# Antibody substitutions against a bacterial cytidyltransferase-like protein

The target is a bacterial cytidyltransferase-like domain-containing protein.

Target sequence: MRTVFTNGCFEILHAGHIALLREAARRGHRLVVGLNSDESVLLLKGVGHPLQPVEARKFALESIRYVDEVVVFDEMRVTRLLLELRPNVWVKGGDYTPETLNKSEVAAAKQVGAEIVIVPKVFNVHTSDIMHKLMLTV

Starting antibody Fv, with heavy (HC) and light (LC) chains each numbered sequentially: VH: EVQLQQSGADLVKPGASVKLSCTASGFSLGLHYVHWVKQRPEQGLEWIGRILHILGTAKYDPKFQGKATITTDTSSNTAYLQLSSLTSEDTAVYYCASANVDYDYAMNYWGQGTSVTVSS VL: DIQMTQSPASLSASVGETVTITCRASGNIAFELAWYQQKQGKSPQLLVYSGDDLEDGVPSRFSGSGSGTQYSLKINSLQPEDFGSYYCQHYFGYPWTFGGGTKLEIK

Folding the sequences together gives this model.
């Protein structure tokens, strides 16, 4: 059984997230999603985040047909989860390059023998862009 | 000027409690963790715990559960360490230190330390 | 809980020498480690974070290295102001524990 792991804040699910999750699921038999807790999102994105509480974000992810399991984490990075879950594939979104990946996460993935895959964007959608457009209509 | 200012030295009796303060000036503790670190005379550093200032959520080394309580006051940009049921083993210098995402949680600003002496 | 074993506990060296201090974690900490310097009577100061990233203003003669469970702090061309104690600390998970420390004495 090949386990695929991907992670993110998933504050407002949009087409870009769904495309990423579908592509991740295609890389194996079971997709596990690491979900930043409310504290973790706050630390990463600052005051005003998360836009939705972790319980709502988890419920939304678990409702996606490509997702087999959601694991919440409090850290800013998935280093511990990668070492514990030992996935076969770690999928990152197209905003990353090999040079911009966090070295602790890369080291953990290599330690467990996970293939690191950066998937190209299918839709160019970001939560920040959606928020900006909403502010313009208010 | 960026600094963490700690409260002054305390001489306390066994069984009492003490509350130490750590106030940031020149920056907001906001999204910073504030850590508390113990150093006994001629000994190494021990991590007591940390608090996320804006949320007031604390985590502790199990060795200090029940001994230490870390709190925060966002209106005064101050974090606190309360030590209860003091014994001679609590005689130490106590440091506060702040950390944020820019240094990967490492403690990049340190207070000057507060000496606590427990004597009968 | 991850324990940090720091060695040596004390070290004597001359100005100009190169010294290395080592920390071993009881489990993989994947670069989530910092090094601190504490001069006599002073607060600790951050030297290295993320295993090998040098704090701003720290002289380039200091460097961190390692991976997995083993990490080192190297001081090239030791200077008189480098005298003091050195501590590693992991922040991989709670509790965030320190190594036992290394007292560096200059001959």
């Amino acid at each position: 059984m090949r386990t695929v792991f991907t992670n993110g804040c998933f504050e407002i699910l949009h087409a870009g997230h769904i495309a990423l999750l579908r592509e991740a699921a295609r890389r194996g038999h079971r997709l596990v999603v690491g979900l930043n807790s409310d504290e973790s999102v706050l630390l990463l994105k600052g005051v005003g985040h998360p836009l939705q509480p972790v319980e709502a974000r988890k419920f939304a992810l678990e409702s996606i047909r490509y997702v087999d399991e959601v694991v919440v984490f409090d850290e800013m990075r998935v280093t511990r989860l990668l070492l514990e879950l030992r996935p076969n594939v770690w999928v990152k979104g197209g905003d990353y390059t090999p040079e911009t990946l966090n070295k602790s996460e890369v080291a953990a993935a290599k330690q467990v023998g996970a293939e690191i895959v950066i998937v190209p964007k299918v839709f160019n959608v970001h939560t920040s862009d959606i928020m900006h457009k909403l502010m313009l209509t208010v | 000027e960026v600094q963490l200012q700690q409260s002054g030295a305390d001489l306390v009796k066994p069984g009492a409690s003490v509350k130490l303060s750590c106030t940031a000036s020149g920056f907001s503790l906001g999204l910073h963790y504030v850590h508390w670190v113990k150093q006994r005379p001629e000994q190494g550093l021990e991590w007591i715990g940390r608090i996320l200032h804006i949320l007031g959520t604390a985590k502790y080394d199990p060795k200090f559960q029940g001994k230490a309580t870390i709190t925060t006051d966002t209106s005064s940009n101050t974090a606190y360490l309360q030590l209860s049921s003091l014994t001679s083993e609590d005689t130490a210098v106590y440091y506060c230190a702040s950390a944020n995402v820019d240094y990967d949680y490492a403690m990049n600003y340190w207070g000057q330390g507060t000496s606590v002496t427990v004597s009968s | 809980d991850i324990q940090m074993t720091q060695s040596p506990a004390s070290l004597s060296a001359s100005v100009g020498e190169t010294v290395t201090i080592t920390c071993r974690a009881s489990g993989n900490i994947a670069f989530e480690l910092a090094w601190y310097q504490q001069k006599q009577g002073k607060s600790p100061q951050l030297l290295v974070y993320s295993g090998d990233d040098l704090e701003d203003g720290v002289p380039s003669r200091f460097s961190g290295s390692g991976s997995g469970t083993q990490y080192s702090l190297k001081i090239n061309s030791l200077q008189p102001e480098d005298f003091g104690s050195y501590y590693c600390q992991h922040y991989f998970g709670y509790p965030w524990t320190f190594g036992g420390g290394t007292k560096l004495e200059i001959k």

All structures and binding outcomes here are computed predictions, not measurements.

## Aspartate in place of HC Arg50, methionine in place of LC Phe31

Computed binding goes down with this pair. HC Arg50 forms a salt bridge with target Glu39, whereas aspartate shares the glutamate's charge and makes no lasting contact. LC Phe31 rests against target Lys103 and Ala107, which methionine only grazes. Either loss could matter, and the starting design remains the parent sequence.

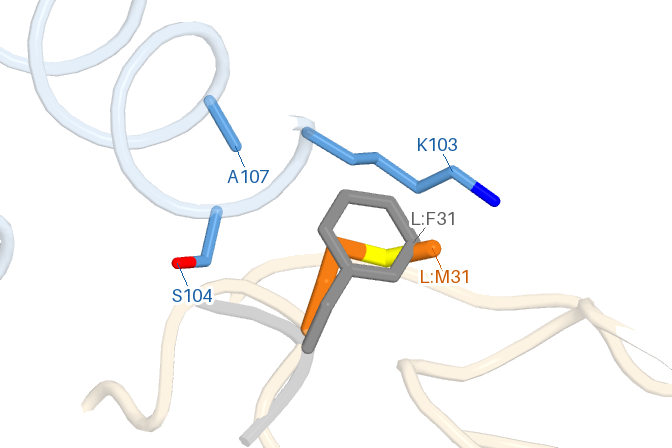
Methionine (orange) in place of LC Phe31 (gray), with target Lys103, Ser104 and Ala107 in blue. Each close-up shows one of several predicted models, with close polar atoms joined by dashes; the text goes by what most predictions agree on, which may be fewer bonds.

## Phenylalanine in place of HC Leu52, glutamate in place of LC Gly93

Here computed binding goes up. Phenylalanine keeps the leucine's contacts with target Glu39 and Leu43 and also reaches Leu42, while HC Thr57 gains a hydrogen bond to Glu39. Neither glycine nor glutamate at LC 93 touches the target consistently. Fuller coverage of the helix's leucines is a plausible explanation, although neither substitution is tested alone. Both enter the parent sequence.

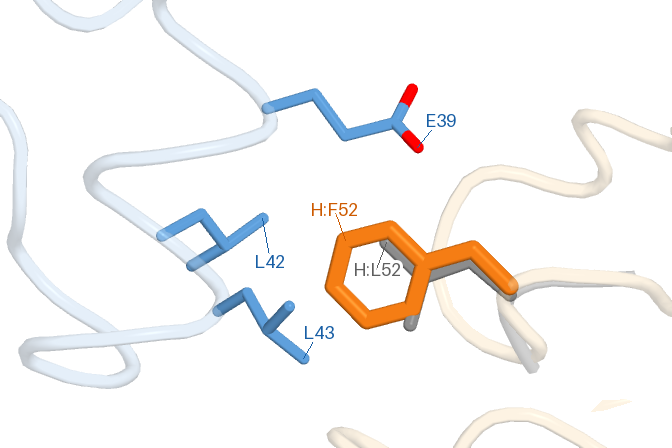
Phenylalanine in place of HC Leu52, with target Glu39, Leu42 and Leu43.

## Proline in place of HC Val101, lysine in place of LC Glu32

Computed binding goes down sharply, and the variant has no reliable predicted placement on the target. In the parent sequence, HC Val101 lies against target Met76, and LC Glu32 hydrogen-bonds to target Thr79 and touches Ser104. Proline may distort its loop, and lysine brings positive charge near target Arg77, but these remain guesses. Both are dropped.

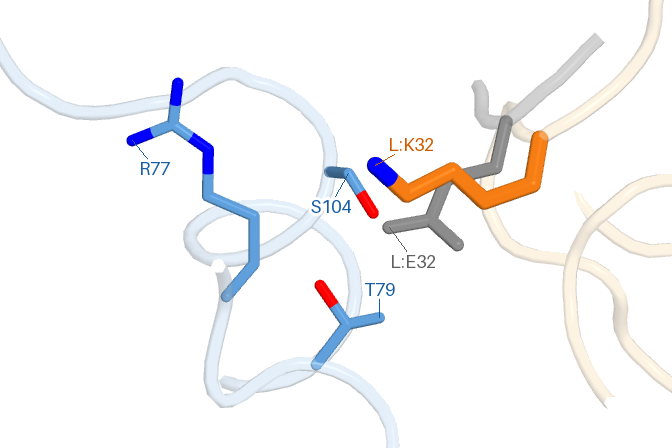
Lysine in place of LC Glu32, with target Arg77, Thr79 and Ser104.

## Tyrosine in place of HC Leu31, histidine in place of HC Tyr105

This variant sends computed binding far down. Tyrosine at HC 31 retains target Leu42 and Gly46 and adds Val47. Histidine at HC 105 meets target Leu43 and Met76, just as tyrosine does. The contacts do not explain the decline, though a more polar ring may suit those hydrophobic residues poorly. Neither substitution is kept.

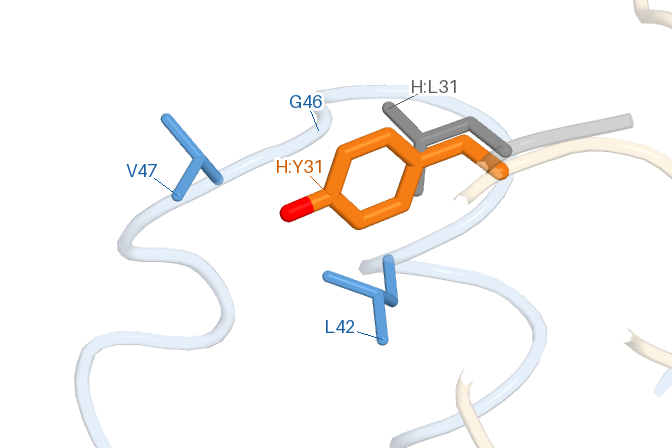
Tyrosine in place of HC Leu31, with target Leu42, Gly46 and Val47.

## Leucine in place of HC Tyr105

With this single substitution, computed binding goes up. The partners are still target Leu43 and Met76, so the difference presumably lies in fit: a compact, nonpolar side chain may settle between them better than tyrosine or histidine. HC Leu105 joins the parent sequence.

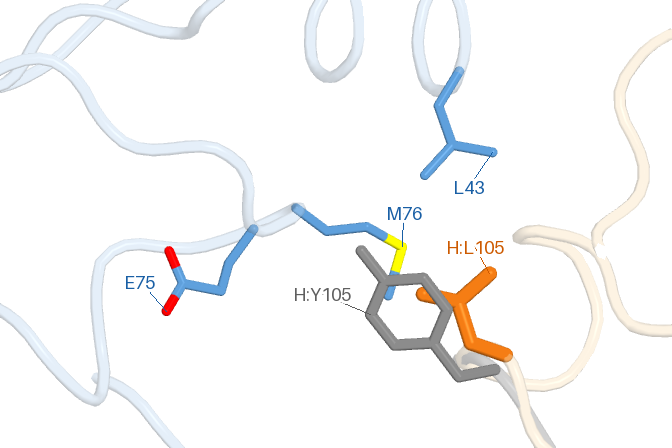
Leucine in place of HC Tyr105, with target Leu43, Glu75 and Met76.

## Tyrosine in place of LC Phe31

Computed binding holds about level. Both rings lie against target Lys103 and Ala107, and the added hydroxyl finds no hydrogen-bond partner on the target. The parent sequence keeps phenylalanine.

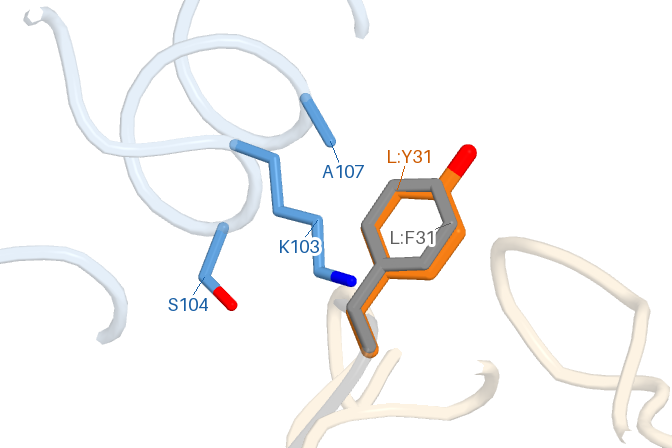
Tyrosine in place of LC Phe31, with target Lys103, Ser104 and Ala107.

## Valine in place of HC Leu31, threonine in place of HC Tyr33

Together these bring computed binding down. Valine preserves the contacts with target Leu42 and Gly46. Threonine, however, appears too short to reproduce the tyrosine's hydrogen bond to target Glu39 or its packing against Leu43. That loss is the likelier cause, and new contacts from HC Ile54 to target Leu42 and HC Val101 to target Leu44 do not compensate. The pair is discarded.

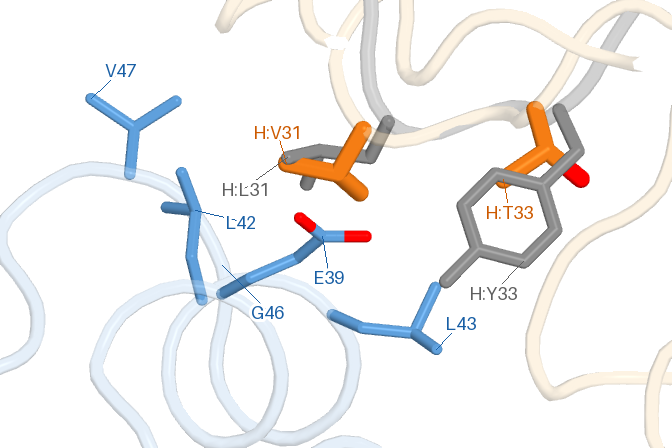
Valine in place of HC Leu31 and threonine in place of HC Tyr33, with target Glu39, Leu42, Leu43, Gly46 and Val47.

## Lysine in place of HC Arg50, tyrosine in place of HC Phe52

Computed binding goes down. Lysine maintains the salt bridge to target Glu39, and tyrosine covers Glu39, Leu42 and Leu43 as before, even adding a hydrogen bond to the Leu43 backbone. The contacts offer no clear explanation, although lysine cannot grip a carboxylate in the two-pronged way arginine can. The parent sequence stands.

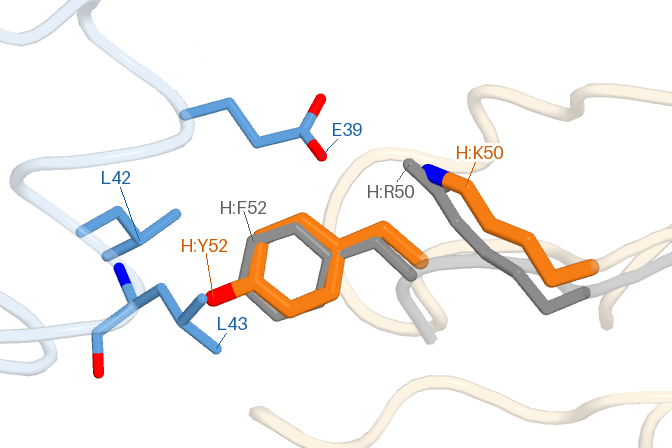
Tyrosine in place of HC Phe52 and lysine in place of HC Arg50, with target Glu39, Leu42 and Leu43.

## Alanine in place of HC Ile54, glutamate in place of LC Asp53

Little changes in computed binding. HC Ile54 only brushes target Leu42 and Val47, and alanine still brushes Leu42. Glutamate at LC 53 gives up the salt bridge to target Lys103, perhaps cheaply because LC Asp52 also pairs with that lysine. Neither is carried forward.

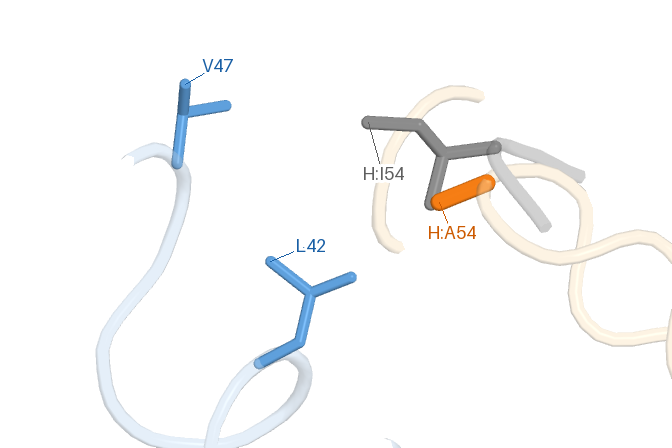
Alanine in place of HC Ile54, with target Leu42 and Val47.

## Leucine in place of HC Ile54

Computed binding stays much the same. Leucine turns a glancing touch on target Leu42 into firmer packing, to no evident benefit. Together with the alanine variant, this suggests a tolerant position at the rim of the interface. Isoleucine stays.

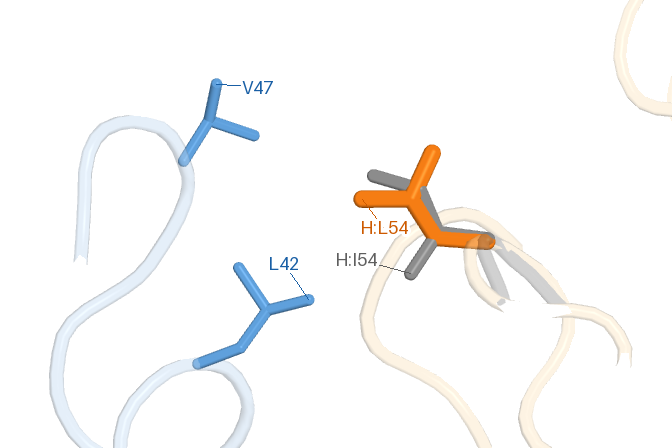
Leucine in place of HC Ile54, with target Leu42 and Val47.

## Proline in place of HC Thr57

Down goes computed binding, by a wide margin. Proline has no hydroxyl and loses the hydrogen bond to target Glu39. The HC Arg50 salt bridge to Glu39 also disappears, as do HC Leu31's contacts with target Leu42 and Gly46. HC Ile54 gains packing on Leu42 and LC Glu32 a hydrogen bond to target Ser104. Such scattered changes suggest that proline reshapes the loop and shifts the antibody. Threonine is retained.

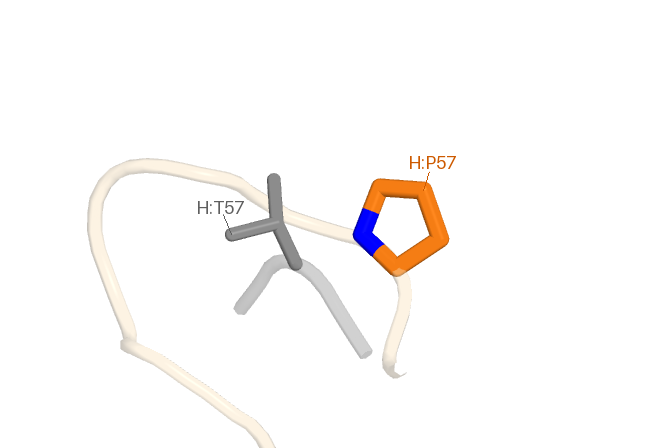
Proline in place of HC Thr57, with the old binder overlaid on the new pose and no target residue near enough to draw.

## Aspartate in place of HC Phe52, phenylalanine in place of HC Leu105

Computed binding goes down steeply, and no trustworthy arrangement of the complex emerges. Aspartate would put negative charge beside target Glu39 and strip the hydrophobic cover from Leu42 and Leu43. Phenylalanine would return a ring to the site at target Leu43 and Met76, where leucine outperforms tyrosine. Their effects cannot be separated, and neither is adopted.

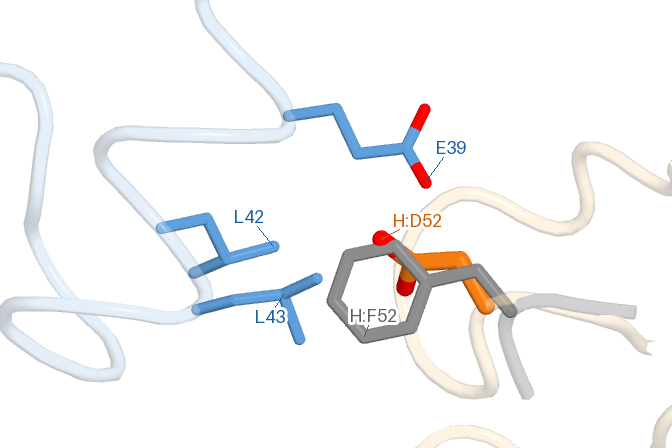
Aspartate in place of HC Phe52, with target Glu39, Leu42 and Leu43.

## Leucine in place of LC Phe31, leucine in place of LC Phe92

For this pair, computed binding goes up. Each leucine inherits the ring's partners: target Lys103 and Ala107 for LC 31, and target Thr79, Arg80 and Leu83 for LC 92. LC Asn28 now reaches target Gln111, LC Glu32 packs against Thr79, and LC Ala30 trades packing on Ser104 for Ala108. Smaller branched side chains may let the loops settle closer to these helices, though neither can be credited alone. Both enter the parent sequence.

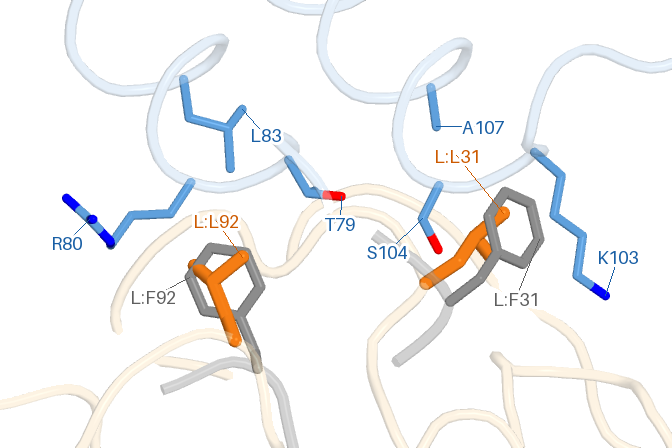
Leucines in place of LC Phe92 and LC Phe31, with target Thr79, Arg80, Leu83, Lys103, Ser104 and Ala107.

## Glutamate in place of HC Asp104

The variant leaves computed binding roughly unchanged. Either acid forms a salt bridge with target Arg77, so charge seems to matter more than length. HC Tyr33 gains packing on target Leu43, while LC Glu32 loses its own bridge to Arg77. Aspartate remains.

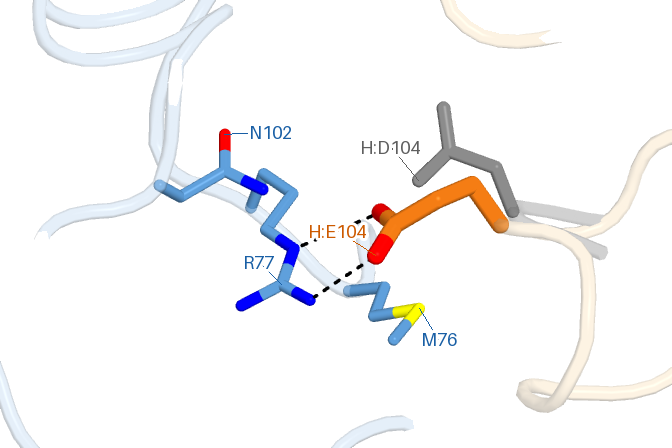
Glutamate in place of HC Asp104, with target Met76, Arg77 and Asn102.

## The final design

The best design carries HC Phe52 and Leu105 with LC Leu31, Leu92 and Glu93. Its computed binding is far above the start's, and its interface is predicted with confidence.

Final sequence: VH: EVQLQQSGADLVKPGASVKLSCTASGFSLGLHYVHWVKQRPEQGLEWIGRIFHILGTAKYDPKFQGKATITTDTSSNTAYLQLSSLTSEDTAVYYCASANVDYDLAMNYWGQGTSVTVSS VL: DIQMTQSPASLSASVGETVTITCRASGNIALELAWYQQKQGKSPQLLVYSGDDLEDGVPSRFSGSGSGTQYSLKINSLQPEDFGSYYCQHYLEYPWTFGGGTKLEIK

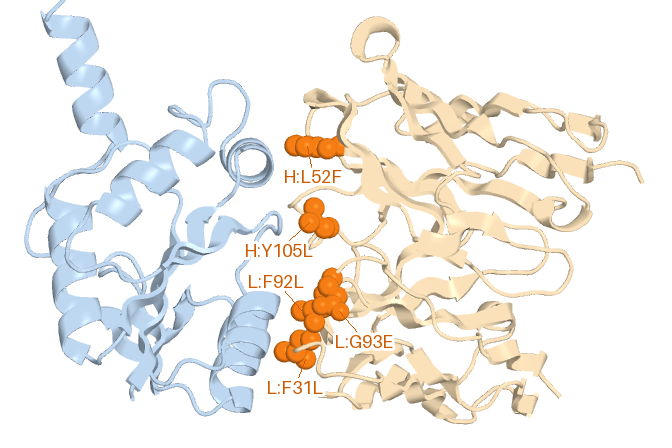
The final complex, with the target pale blue, the binder pale orange and the side chains that differ from the start as orange spheres.

## What the predictions favor

Target Glu39 anchors a polar network, for which the predictions favor arginine at HC 50 and hydrogen-bonding hydroxyls from HC Tyr33 and Thr57. Target Leu42, Leu43 and Met76 call for nonpolar cover, supplied by HC Leu31, Phe52, Leu55, Val101 and Leu105. Leucine at HC 105 is the only gain traced to a single substitution, while HC 54 seems permissive.

Acids complement the target's basic residues: HC Asp104 and LC Glu32 pair with Arg77, and LC Asp52 and Asp53 with Lys103. Leucines at LC 31 and 92 are favored together against the helices bearing target Ala107 and Leu83. LC Glu93 ends up against target Arg80 but near the like-charged Glu84, so its value is uncertain.

The predictions argue against proline at HC 57. More tentatively, since these come from paired substitutions, they disfavor acids beside target Glu39, a short side chain at HC 33, rings at HC 31, proline at HC 101 and positive charge at LC 32. An added contact alone does not ensure better computed binding.